Client: The target is an HTH crp-type domain-containing protein from Pyrodictium, with this sequence: MRIDVSRLASTLLTLGYIYVTVDQLAYILGVSTRTAGRILAEMARRGLARRWSRRAYKLELPSRYEVSG

The starting minibinder is: SRALIREFLRKFARLVKAYISGDPSLVRNYREFKKFIRDNGFMDGLPELQEFVEKNESDDPESILRFLRLAFRFLISQGVSPSEIAKELSQQ

Consultant: Every structure and binding effect here is predicted by computer rather than measured.

Client: The first candidate puts Y19F and S21T into the binder. What happens?

Consultant: Predicted affinity is about the same, so the starting design remains the running best. Both positions lie in helix 1. Like the tyrosine, F19 rests against target R7 and hydrogen bonds to it through the backbone, which suggests the hydroxyl is dispensable. S21 grazes target R2, while T21 brushes target M1, R2 and I3 just as lightly.

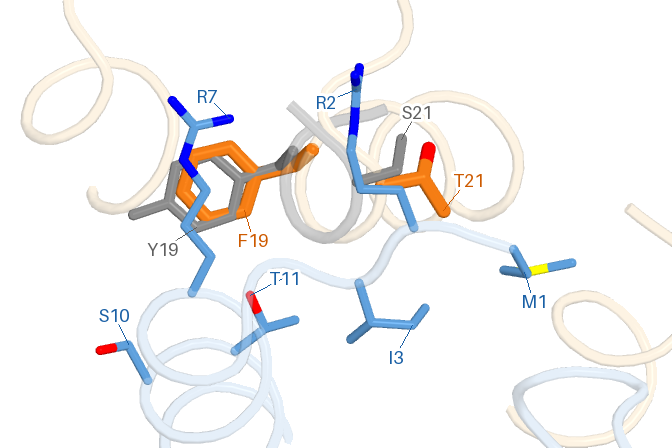
Y19F and S21T beside target M1, R2, I3 and R7, with old side chains gray, new ones orange and target residues blue. These views use one predicted model apiece and draw its polar contacts as dashes; some don't hold up in repeat predictions, and the text doesn't count them.

Client: What about Y19A with I20V?

Consultant: Predicted affinity is far lower. In the running best, Y19 lies against target R7, while I20 contacts target L8 and T11 and shares a backbone hydrogen bond with target D4. The candidate cannot be placed reliably on the target. Both substitutions shrink helix 1 side chains, so lost packing is a plausible cause, but their effects cannot be separated.

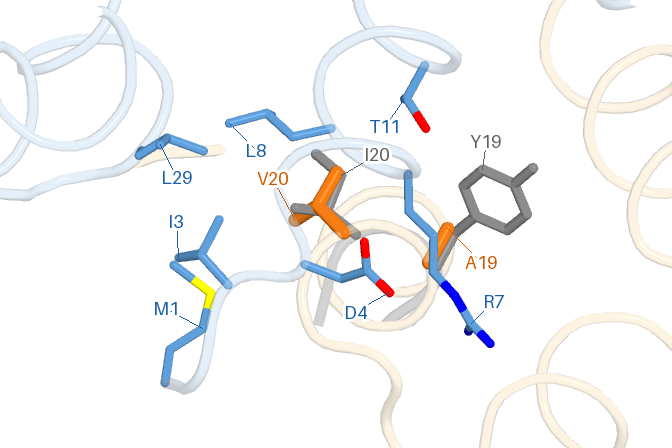
Y19A and I20V, shown with target D4, R7, L8 and T11.

Client: And Y19F paired with F72Y?

Consultant: Predicted affinity is essentially unchanged, and neither substitution is kept. F19 again preserves the contacts with target R7. In binder helix 4, Y72 leans on target L15 as the phenylalanine does and adds a hydrogen bond to its backbone. That bond may only repay the cost of taking the hydroxyl out of water.

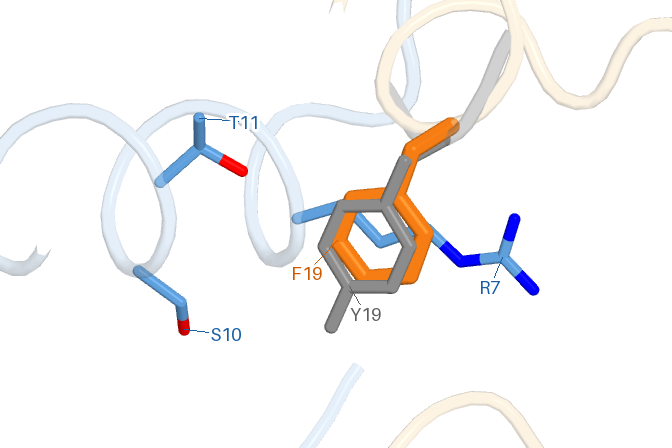
Y19F alongside target R7, S10 and T11.

Client: How does L68S fare?

Consultant: It is predicted to destabilize the complex, and is dropped. This helix 4 position only skims target T14 as either leucine or serine, so the contacts do not explain the loss. The leucine may help support the binder's own fold.

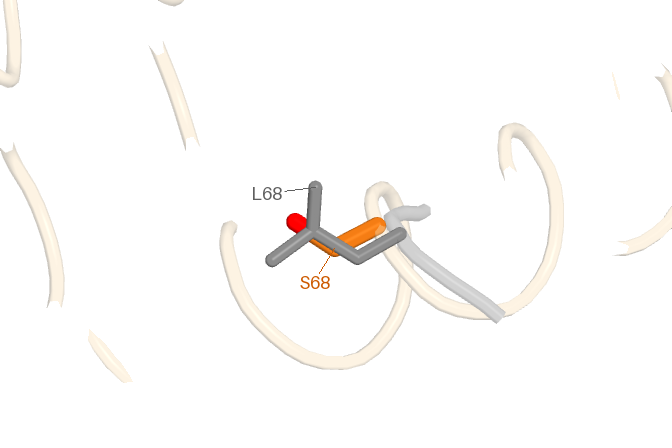
L68S, with no target residue near enough to be drawn.

Client: What do I20H and S21W do together?

Consultant: Predicted affinity decreases sharply. The binder sits differently on the target: H20 merely brushes target T14, without the isoleucine's contacts to target D4, L8 and T11, and W21 trades the serine's slight touch on target R2 for no lasting contact. A polar ring may suit the isoleucine's site poorly, or the tryptophan may be too bulky.

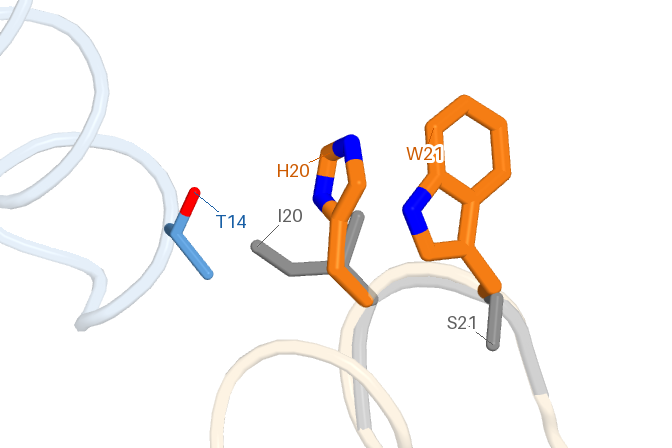
I20H and S21W with target T14, the old binder overlaid on the new pose.

Client: And S21D alone?

Consultant: It is predicted to destabilize the complex severely. The serine has only a glancing contact with target R2, yet with aspartate no dependable bound arrangement emerges. A negative charge might look attractive near an arginine, but it may be costly to strip of water or be repelled by target D4. The contacts cannot settle that.

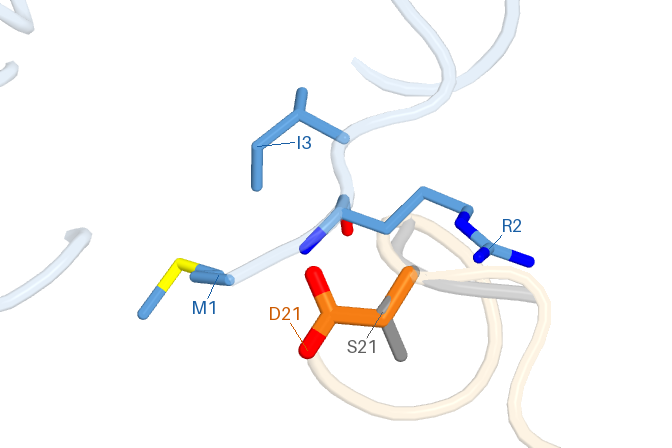
S21D near target M1, R2 and I3, with the candidate overlaid on the earlier design's pose.

Client: What does F72E give?

Consultant: A much lower predicted affinity. E72 still reaches target L15, and binder L65 even gains contact with target T14. But a charged carboxylate now meets the leucine in place of a nonpolar ring, which is probably a poor chemical match. Keeping a contact does not mean keeping its value.

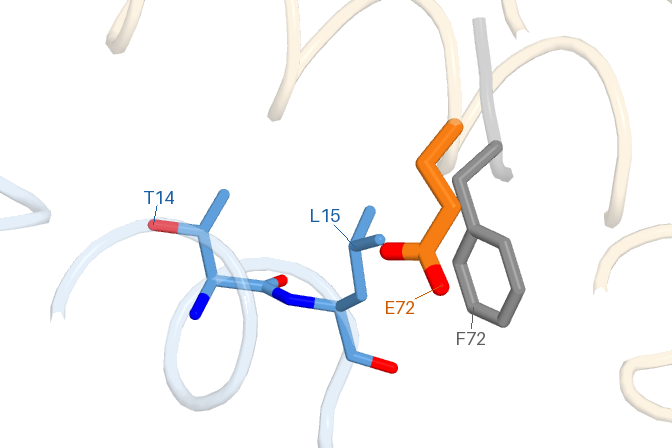
F72E next to target T14 and L15.

Client: How about Y19H with E62K?

Consultant: Predicted affinity decreases steeply, leaving the starting design as the running best. H19 retains the tyrosine's backbone hydrogen bond and packing with target R7. In helix 4, E62 has no consistent target contact and K62 just grazes target Y65, while binder L65 picks up target T11 and T14. None of this accounts for the drop. Histidine's greater polarity or the charge reversal could be responsible.

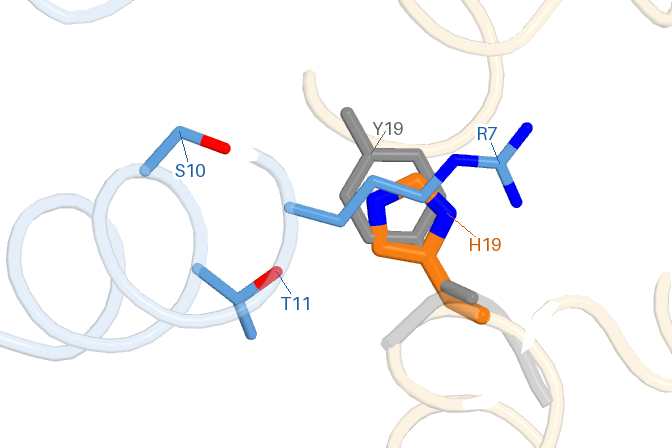
Y19H with target R7, S10 and T11.

Client: What is the effect of L65F?

Consultant: Predicted affinity increases, and this candidate becomes the running best. In helix 4, L65 contacts target S10, whereas F65 spans target S10 and T14. Binder F72 now reaches target T14 too. Those target residues are about a helical turn apart, and the broader ring probably covers their small side chains more fully.

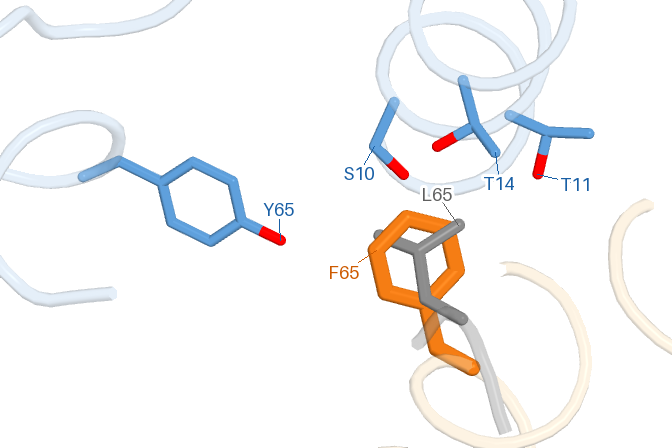
L65F among target S10, T11, T14 and Y65.

Client: With F65 carried forward, what does L89V do?

Consultant: Predicted affinity is far lower than for the running best. L89, in helix 5, sits against target I28, which the shorter valine scarcely reaches. Binder K17 also loses its hydrogen bond to the backbone of target I28. Being nonpolar seems insufficient here without the leucine's reach.

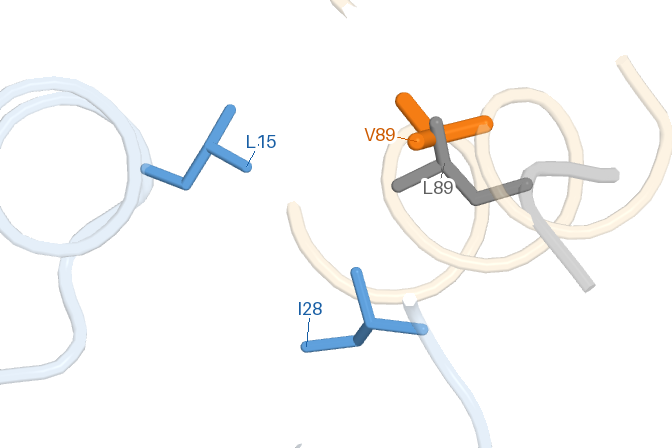
L89V beside target L15 and I28.

Client: And S90I, one position along?

Consultant: That substitution is predicted to destabilize the complex greatly. S90 lies against target Y27, but the isoleucine candidate has no trustworthy placement, so there are no new contacts to read. A bulky, branched side chain may not fit where helix 5 meets that ring.

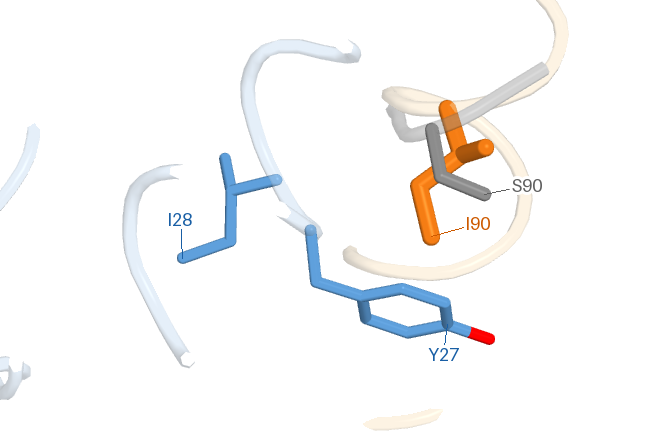
S90I near target Y27 and I28.

Client: What if F72E and S90Y come together?

Consultant: There is a large decrease in predicted affinity. In the running best, F72 covers target T14 and L15, and S90 meets target Y27. How this candidate would sit is uncertain. F72E is already very costly alone in the starting design, so this says little about tyrosine at binder position 90.

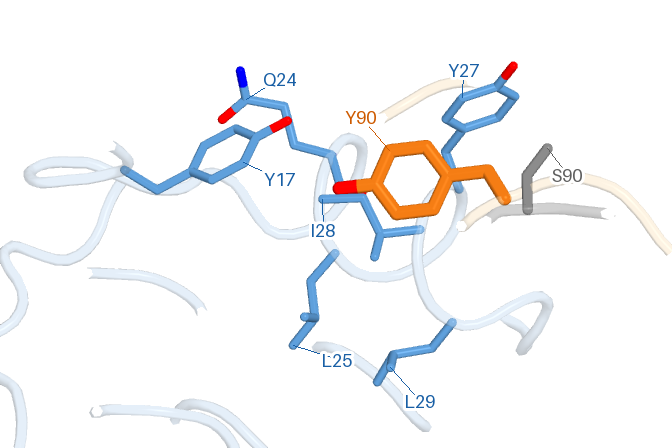
S90Y with target Y17, Q24, Y27 and I28, the candidate superimposed on the earlier design's pose.

Client: How does G22R with P82Q turn out?

Consultant: Predicted affinity is higher, and both substitutions join F65 in the running best. G22, in a binder loop, hardly reaches target R7. R22 lies along target D4 and R7 and forms a salt bridge with D4, though it also comes near the like charge of target R2. In helix 5, P82 has no persistent target contact, whereas Q82 hydrogen bonds to the backbone of target L15 and G16 and rests on target Y17. Glutamine's amide offers hydrogen bonding that proline's ring cannot. Either substitution, or both, could supply the gain.

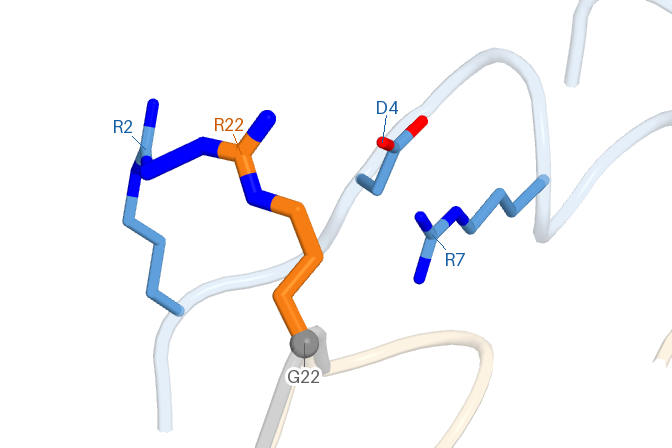
G22R beside target R2, D4 and R7.

Client: From there, what about L89E?

Consultant: Predicted affinity is much lower. The leucine's contact with target I28 gives way to a complex that cannot be modelled with confidence. Together with L89V, this suggests the site needs both length and nonpolar character: valine lacks the first and glutamate the second.

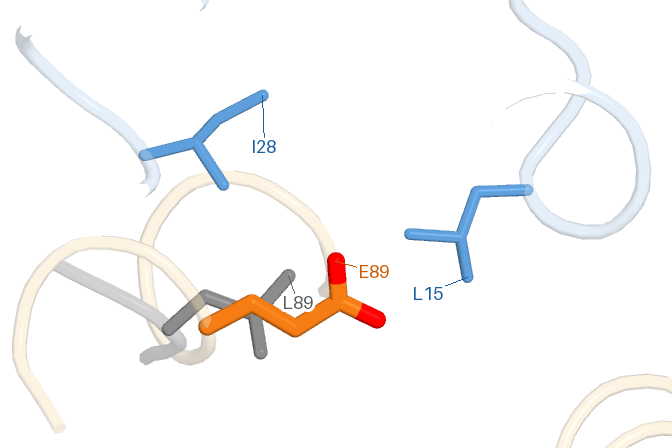
L89E near target L15 and I28, with the candidate placed in the earlier design's pose.

Client: What comes of R22Y with F72M?

Consultant: Predicted affinity holds roughly level, so the running best keeps R22 and F72. Y22 lies against target R2, I3 and D4, giving up the salt bridge and the contact with target R7 but also removing the like-charge pairing. M72 contacts target T14 and L15 just as the ring does. Unless opposing effects cancel, this suggests that the salt bridge is replaceable and that a flexible nonpolar side chain can serve at binder position 72.

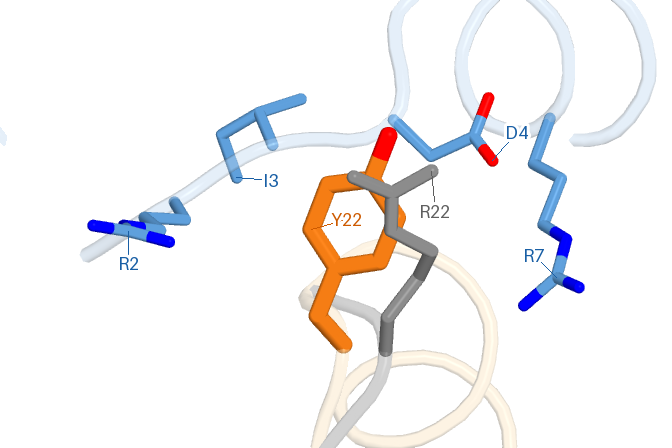
R22Y alongside target R2, I3, D4 and R7.

Client: And S21A?

Consultant: There is no appreciable change in predicted affinity, and the serine stays. In the running best, S21 rests on target M1. A21 only brushes target R2, while binder I20 gains contact with target I3. The serine's hydroxyl therefore appears unnecessary.

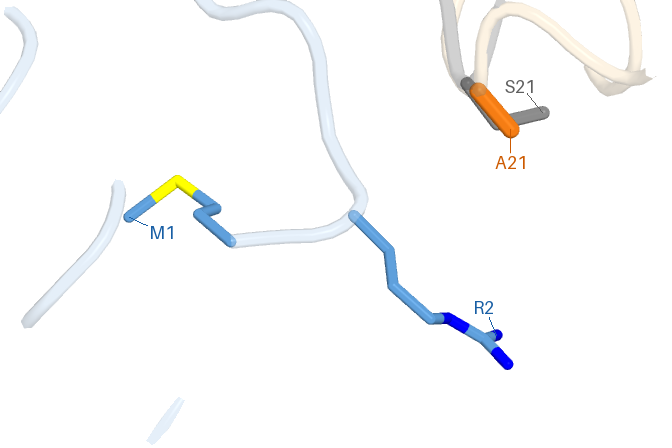
S21A with target M1 and R2.

Client: Which design is best overall?

Consultant: The one carrying G22R, L65F and P82Q. Its predicted affinity is higher than the starting design's, and its interface is modelled with confidence. Its sequence is: SRALIREFLRKFARLVKAYISRDPSLVRNYREFKKFIRDNGFMDGLPELQEFVEKNESDDPESIFRFLRLAFRFLISQGVSQSEIAKELSQQ

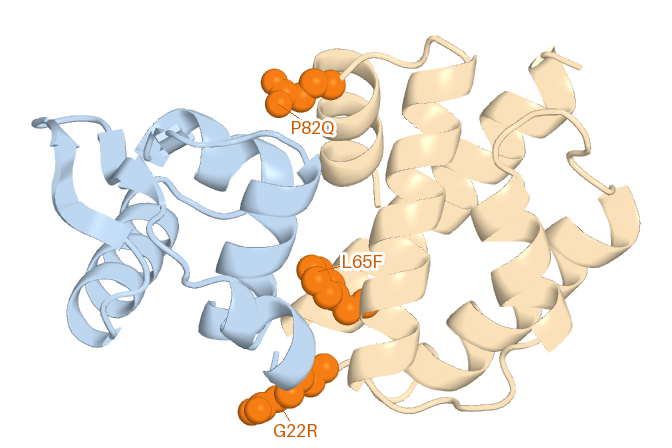
The whole final complex, with the target pale blue, the binder pale orange and the side chains changed by G22R, L65F and P82Q as orange spheres.

Client: So what does this target want from a binder?

Consultant: The predictions favor largely nonpolar coverage of the target's helical face from R7 to L15. Binder helix 1 supplies F12 against target L15, Y19 against target R7, and I20 against target R7, L8 and T11, with backbone hydrogen bonds to target R7 and D4. Phenylalanine appears to serve as well as tyrosine at binder position 19. In helix 4, phenylalanine is favored over leucine at 65, and 72 seems to need a large uncharged side chain such as phenylalanine, tyrosine or methionine. Binder P61 and R69 add contacts with target R7 and T14, respectively.

Around target Y27, I28 and L29, the predictions favor keeping binder L89, the small S90, which hydrogen bonds to Y27 in the final model, and the hydrogen bond from binder K17. Toward the target's loops, they favor binder R22 and Q82 as a pair, with tyrosine a possible alternative at 22. Binder position 21 accepts small neutral side chains.

They disfavor acidic residues at binder positions 21, 72 and 89, valine at 89, isoleucine at 90 and serine at 68. Shrinking binder Y19 and I20 or replacing either with histidine also looks risky, although that evidence comes only from paired substitutions.